# Mutating a minibinder against a WecB/TagA/CpsF family protein

The target is a bacterial polymer biosynthesis protein of the WecB/TagA/CpsF family.

Target sequence: MTGTPERALAARARDFLELHERIQCIGDARAQEALLEQLQHPARPFIVSFVNAHAANLGWNTPAMLESLLRSDLLLRDGIGVKLGLQAFGHTPGLNMNGTDFIPRIARAYRGRRAALFGTKPPWLDTARRKLEDEGLVVVACHDGFAPAETYLALAAETKPELIVLAMGMPKQEDIAVRLRERLSHPVLIVNGGAILDFLGGKVTRAPSWLRTLGLEWTYRLYLEPQRLARRYLLGIPVFFSHVAVTRLVDPQTSKGQKGSP

Starting minibinder: GTEEKLKALEKEIAAVTQMYDVLKENLLFMARILMRRAMANPGGPGAKKKLITARINLKLYEIVKAEQKQFSKEAKEAVEAVKAQ

Predicted complex (target, then binder):
């Protein structure tokens, strides 16, 4: 083995393991309800991020993205890839806490409270806003996702929302979430929502519920995104599991507890 | 316009290229470690399994390398097509 390349990969593997260790696995519906109650009353700016296979892959190659994820106050598991990764590292993954399902629940829990929506663009942003206002949110700031970070920081400082939904995609939203926490001092829940505003706005349709229950929403998204983007989606899977395999090989203590089995 | 489309396409090509590069790097790394560990204890338990696993990783590496070459050809053609607009 060469020293420098091997050492760099071992460091990435340790970071990848740490990312999985930081995921809070939610065991059942009762635990999920308790989490929803906790998230309504942050004492300070509080970042919720969702880790799917794509986020984990990006964190492997992009130190700034990894840092932003690890600086989140709460990391939740999203999707079957990370479920299998957590199992490979000896964790019990619990519920799929994907943002597309969980963020609407957060929004309902924030009924009557002040919110900011940053992401996507008109007309989908306008439709998403209306749906969230119909759920009872008081939207005090609303902006497309293509502005410099200072636009969102200034709007949030001025309007002081209690909930901020970021939906600009990775890594921009995670970077802005950290900057918001550094800039703001009032209690606010900051949620890294990915495509949530595209979904609520009608730009993207969700897979049928039976596919989502089986963990197969990625097959539906592949069906909707033919040819041009198919390779990118398909490559994400073997890339993610190659990271898992490297991590297990470098740190033998992660291999399903084969050494210290109770 | 064409310049915006080309910039978006090149960004996508770079992202996919990085994915192939990472996969190749991981496969070679695993193969090298497994071979080294098998050579360090050649008569030990698991030495033969480590060598077989290393060979599988090297075969996968060659498959990924070939797939990346095909992707690079397709990417060049896609760039040429956008420039022709």
């Amino acid at each position: 083995m060469t020293g420098t390349p091997e050492r760099a990969l071992a460091a990435r593997a340790r970071d990848f393991l740490e990312l999985h260790e930081r995921i809070q696995c939610i065991g059942d519906a009762r635990a999920q309800e308790a989490l929803l109650e906790q998230l309504q009353h942050p004492a300070r700016p509080f970042i919720v991020s969702f880790v799917n296979a794509h986020a984990a892959n990006l964190g492997w190659n992009t130190p700034a993205m990894l840092e932003s994820l690890l600086r989140s106050d709460l990391l939740l598991r999203d999707g079957i890839g990370v479920k299998l990764g957590l199992q490979a590292f000896g964790h019990t993954p619990g519920l799929n806490m994907n943002g597309t399902d969980f963020i609407p629940r957060i929004a309902r829990a924030y009924r009557g409270r002040r919110a900011a929506l940053f992401g996507t663009k008109p007309p989908w942003l306008d439709t998403a806003r209306r749906k969230l206002e119909d759920e009872g949110l008081v939207v005090v700031a609303c902006h497309d996702g293509f502005a410099p970070a200072e636009t969102y920081l200034a709007l949030a400082a001025e309007t002081k929302p209690e909930l901020i939904v970021l939906a600009m995609g990775m890594p921009k939203q995670e970077d802005i979430a950290v900057r918001l926490r550094e800039r703001l001092s009032h209690p606010v829940l900051i949620v890294n929502g990915g495509a949530i505003l595209d979904f609520l706005g009608g730009k993207v349709t969700r897979a049928p519920s039976w596919l989502r229950t089986l963990g197969l929403e990625w097959t539906y998204r592949l069906y909707l995104e033919p040819q041009r983007l198919a390779r990118r989606y398909l490559l994400g899977i073997p890339v993610f599991f190659s990271h898992v395999a490297v991590t297990r090989l470098v740190d033998p203590q992660t291999s399903k507890g084969q050494k210290g089995s109770p | 316009g064409t310049e915006e489309k080309l910039k978006a396409l090149e960004k996508e090509i770079a992202a996919v290229t990085q994915m192939y590069d990472v996969l190749k790097e991981n496969l070679l790394f695993m193969a090298r470690i497994l071979m080294r560990r098998a050579m360090a204890n050649p008569g030990g338990p698991g030495a033969k399994k480590k060598l077989i696993t290393a060979r599988i990783n090297l075969k996968l590496y060659e498959i990924v390398k070939a797939e990346q070459k095909q992707f690079s050809k397709e990417a060049k053609e896609a760039v040429e097509a956008v420039k022709a607009q």

All structures and binding changes described here are computed predictions, with no measurement to confirm them.

## Design 1: Ile33Val and Glu67Asp

With Ile33Val and Glu67Asp, predicted affinity is higher than for the starting binder. On binder helix 1, the smaller Val33 keeps isoleucine's contact with target Leu249. On helix 2, Glu67 has no stable partner, whereas Asp67 forms a salt bridge with target Arg231, which loses its contact with binder Val16. The shorter acid may place its charge better, though neither mutation is tested alone. This becomes the running best.

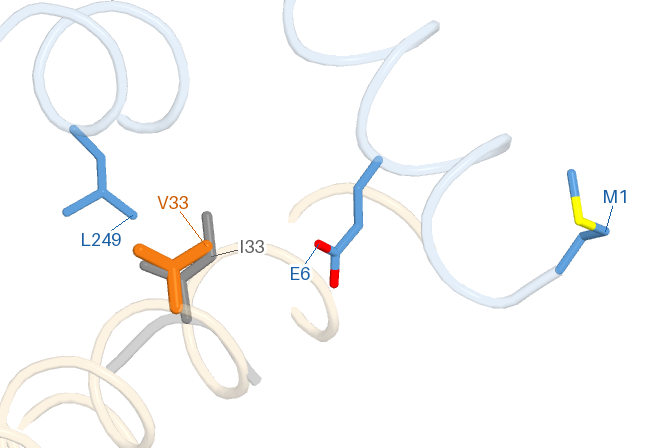
Ile33Val, with the old side chain in gray, the new one in orange and target Met1, Glu6 and Leu249 in blue. Only one of the repeated predictions is pictured each time, with dashes for its possible hydrogen bonds; the text counts only contacts that most of the models share.

## Design 2: Met19Leu, Leu28Glu and Phe71Tyr

Met19Leu, Leu28Glu and Phe71Tyr together make the modelled interaction stronger. Leu19, on binder helix 1, retains methionine's contacts with target Arg232 and Leu235 and also reaches Val239. Binder position 28 has no lasting target contact either way, and Tyr71 rests against target Arg231 as phenylalanine does. A branched side chain may fit the hydrophobic patch better, but the credit cannot be divided. All three mutations carry forward.

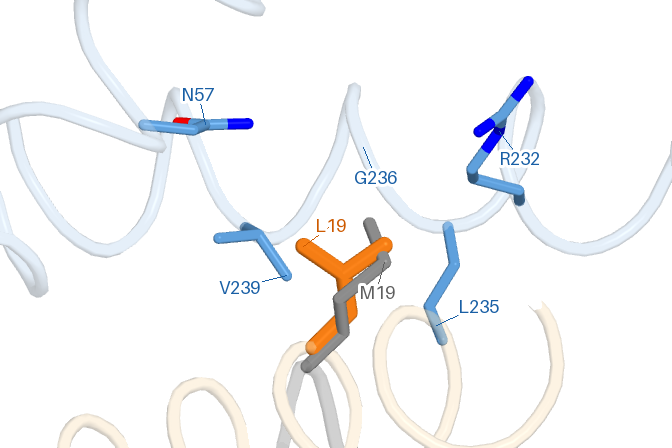
Met19Leu among target Asn57, Arg232, Leu235, Gly236 and Val239.

## Design 3: Glu12Lys, Tyr20Val and Phe29Met

Predicted binding is far weaker after Glu12Lys, Tyr20Val and Phe29Met, all on helix 1. In the running best, Glu12 pairs with target Arg232, Tyr20 lies against target Leu235, and Phe29 covers target Glu6, Leu9, Val246 and Val250. The mutant cannot be placed reliably on the target, so its contacts are unknown. Charge repulsion and the loss of two rings are plausible causes. The running best remains design 2.

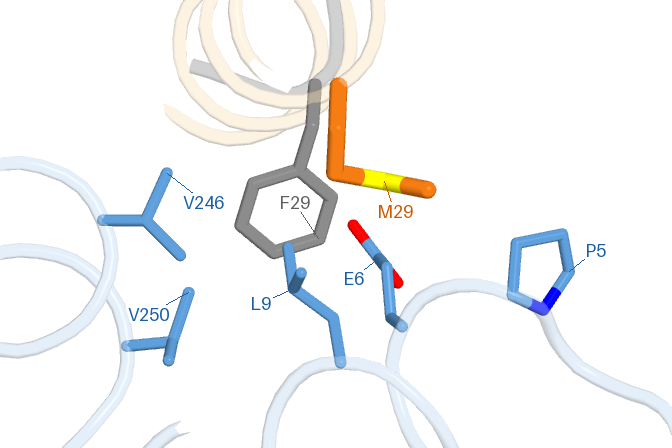
Phe29Met with target Pro5, Glu6, Leu9, Val246 and Val250.

## Design 4: Val22Thr

Val22Thr is expected to enhance affinity. Valine at this helix 1 position only grazes target Trp60, Asn61, Val239 and His243. Threonine is nearly the same shape, but trades a methyl for a hydroxyl and hydrogen bonds to target Asn61. That bond probably explains the gain, since this partly polar site offers a partner that valine cannot use. This is the new running best.

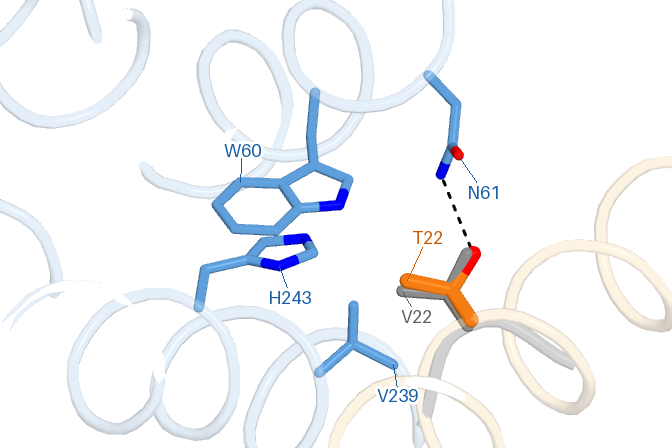
Val22Thr beside target Trp60, Asn61, Val239 and His243.

## Design 5: Glu12His

Glu12His lowers predicted affinity. Histidine finds a hydrogen bond to target Tyr233 but gives up the salt bridge to Arg232. Binder Leu19 also loses target Arg232, and binder Tyr20 and Tyr71 no longer pack against target Arg231. A mostly neutral ring seems a poor substitute for an acid beside these arginines. Design 4 stays the running best.

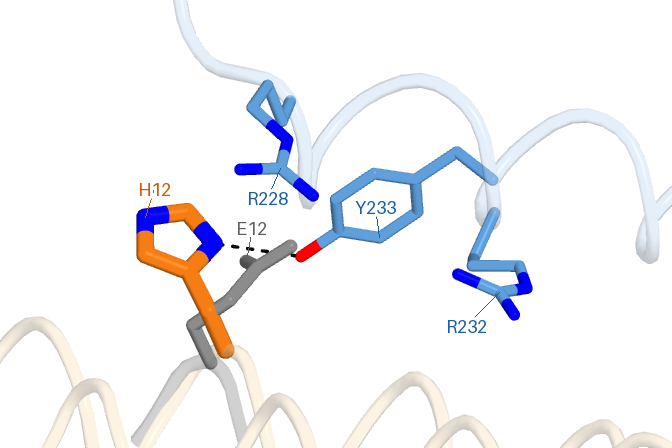
Glu12His near target Arg228, Arg232 and Tyr233.

## Design 6: Thr22Val and Tyr71Phe

When Thr22Val and Tyr71Phe restore two starting residues, the modelled interaction gets much weaker. Target Asn61 loses both its hydrogen bond to binder position 22 and its contact with binder Gln18. Phe71 still sits against target Arg231, now joined by binder Val16. The missing bond fits the lesson of design 4, although removing the tyrosine hydroxyl may contribute too. Neither mutation is kept.

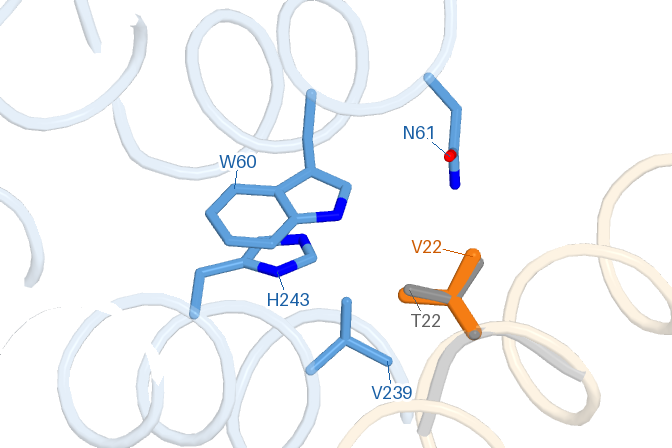
Thr22Val with target Trp60, Asn61, Val239 and His243.

## Design 7: Phe29Val and Asp67Glu

The pair Phe29Val and Asp67Glu is expected to reduce affinity. Of the target patch under phenylalanine, valine reaches only Leu9, and Glu67 merely brushes target Arg231 where aspartate makes a salt bridge. Binder Glu25 also loses target Leu9, while binder Glu12 picks up target Arg228. Lost packing, lost charge pairing or both could be responsible, and the running best is unchanged.

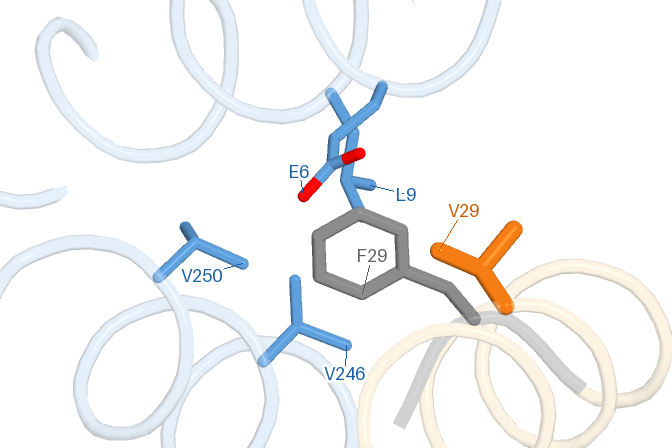
Phe29Val facing target Glu6, Leu9, Val246 and Val250.

## Design 8: Glu12Ala, Tyr20Asp and Arg32Ser

With Glu12Ala, Tyr20Asp and Arg32Ser, predicted affinity is far lower. Ala12 drops the salt bridge to target Arg232, and Ser32, further along helix 1, drops the one to target Glu6. Asp20 pairs with target Arg232 but abandons tyrosine's contacts with Arg231 and Leu235.

The disturbance spreads: binder Asp67 and Tyr71 both leave target Arg231, and binder Leu19 leaves target Arg232. New packing against target Leu229, Gly236 and Val239 apparently cannot compensate. No single mutation can be blamed, and all three are discarded.

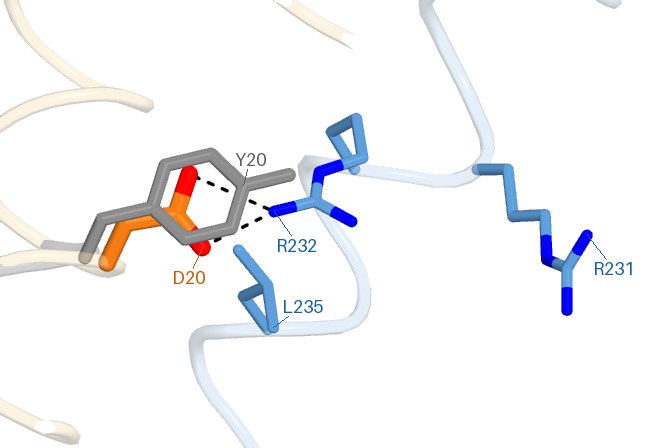
Tyr20Asp next to target Arg231, Arg232 and Leu235.

## Design 9: Phe29Ser

Phe29Ser on its own makes predicted binding weaker. Serine keeps target Leu9 but loses Glu6, Val246 and Val250, and binder Glu25 again comes away from target Leu9. The same contacts disappear with hydrophobic valine in design 7, which suggests that this patch needs a side chain large enough to span it. The running best keeps Phe29.

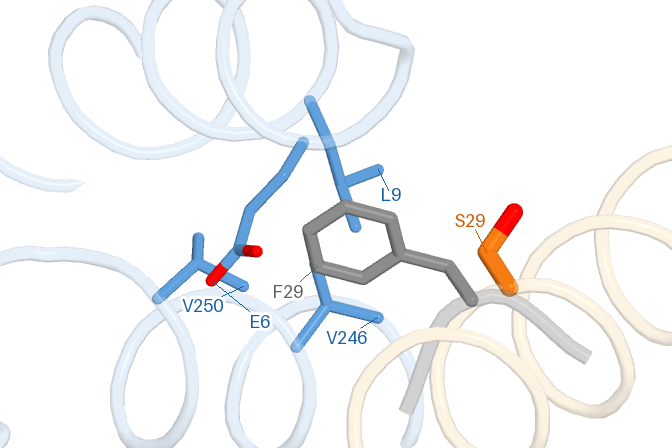
Phe29Ser opposite target Glu6, Leu9, Val246 and Val250.

## Design 10: Lys48Pro

Lys48Pro leaves predicted affinity about the same. Neither residue makes a persistent contact with the target. Proline often disrupts helices, but this position lies near the start of binder helix 2, where it is probably easier to accommodate. The mutation is not carried forward.

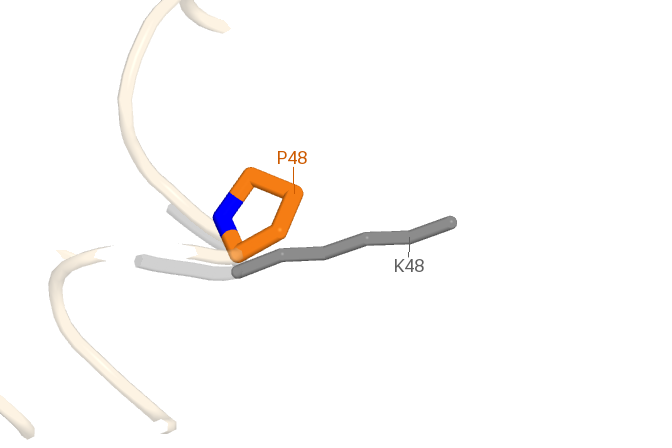
Lys48Pro, with no target residue close enough to be drawn.

## Design 11: Gln18Asn

After Gln18Asn, the modelled interaction is essentially as strong as before. Glutamine on binder helix 1 leans against target Asn61, while the shorter asparagine hardly reaches it. This contact therefore seems less valuable than binder Thr22's hydrogen bond to the same residue. Gln18 stays in the running best.

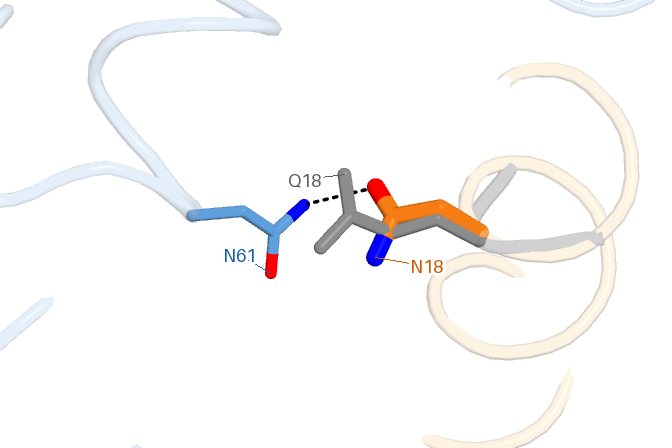
Gln18Asn alongside target Asn61.

## Design 12: Phe29Trp

Phe29Trp is expected to have little effect on affinity. Tryptophan covers the same target patch as phenylalanine and extends to Leu249, but binder Val33 loses its contact with that leucine. The site appears to accept either large ring, with the extra bulk perhaps just taking over a neighbor's job. Design 4 remains the running best.

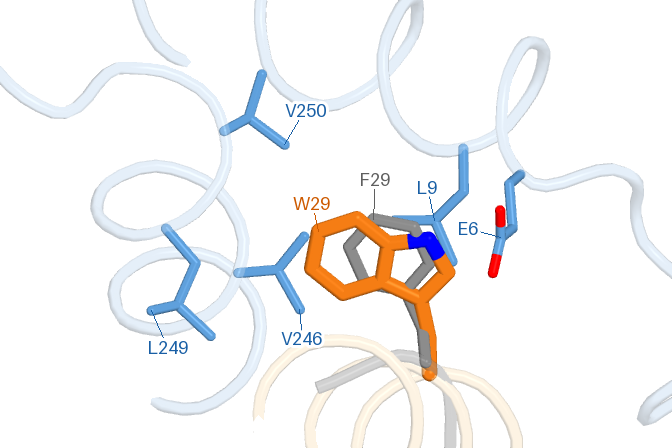
Phe29Trp with target Glu6, Leu9, Val246, Leu249 and Val250.

## Design 13: Tyr20Gln

Predicted binding hardly changes with Tyr20Gln. Glutamine stays against target Leu235 but loses tyrosine's hydrogen bond and packing with target Arg231. The ring thus looks dispensable, so its removal alone is unlikely to explain designs 3 and 8, although valine or aspartate could still be a poor fit here. Tyr20 is retained.

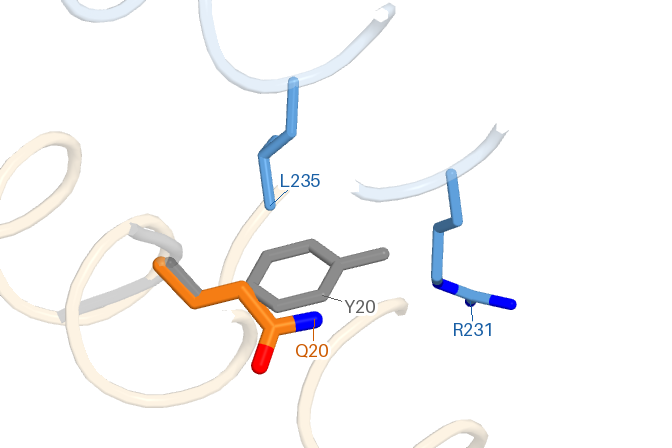
Tyr20Gln near target Arg231 and Leu235.

## Design 14: Val33Ile, Arg55Lys and Tyr71Phe

Combining Val33Ile, Arg55Lys and Tyr71Phe gives lower predicted affinity. Ile33 meets target Leu249 as valine does, and position 55 on binder helix 2 has no steady partner before or after. The ring at binder position 71 moves from target Arg231 to Leu229 and Arg232. That shift may matter, but Phe71 stays on Arg231 in design 6, so the contacts leave the cause unsettled. These mutations are dropped.

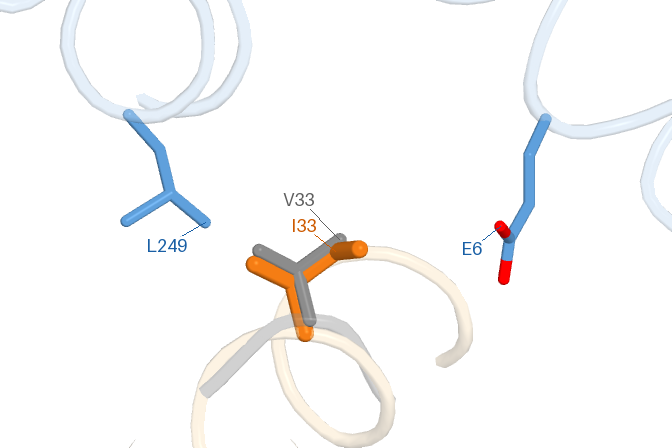
Val33Ile beside target Glu6 and Leu249.

## The final design and what the predictions favor

The overall best is design 4, which carries Met19Leu, Val22Thr, Leu28Glu, Ile33Val, Glu67Asp and Phe71Tyr. Its interface is modelled with confidence, and its predicted binding is far stronger than the starting binder's.

Final sequence: GTEEKLKALEKEIAAVTQLYDTLKENLEFMARVLMRRAMANPGGPGAKKKLITARINLKLYEIVKADQKQYSKEAKEAVEAVKAQ

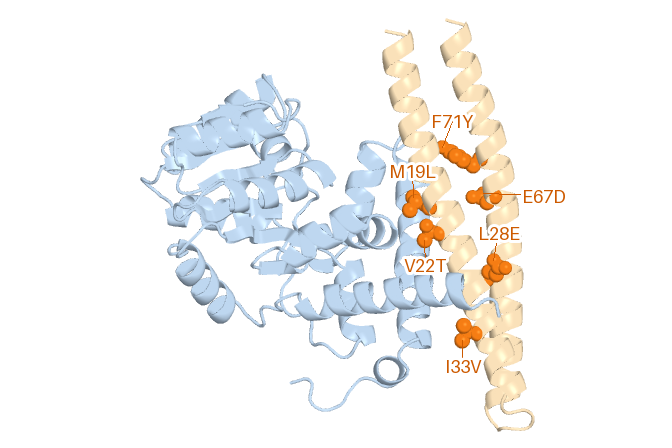
The final complex, with the target in pale blue, the binder in pale orange and side chains that differ from the start as orange spheres.

Binder helix 1 carries most of the interface. Its Leu19, Leu23, Phe29, Met30, Val33 and Leu34 line a hydrophobic target surface running from Leu235 to Val250, while its Asn26, never mutated, hydrogen bonds to target Ser242 and His243.

From single mutations, the predictions favor an acid at binder position 12 for target Arg232, threonine at 22 for target Asn61, and a large aromatic at 29. Binder Leu19, Val33, Asp67 and Tyr71 have support only from combinations. The best model also pairs binder Asp67 and Glu74 with target Arg231, binder Glu25 with target Arg12, and binder Arg32 and Arg36 with target Glu6.

The binder tolerates asparagine at 18, glutamine at 20 and proline at 48, with no predicted gain. The predictions argue against shrinking position 29, removing the hydroxyl at 22, or giving up the acids that face the target's Arg231 and Arg232.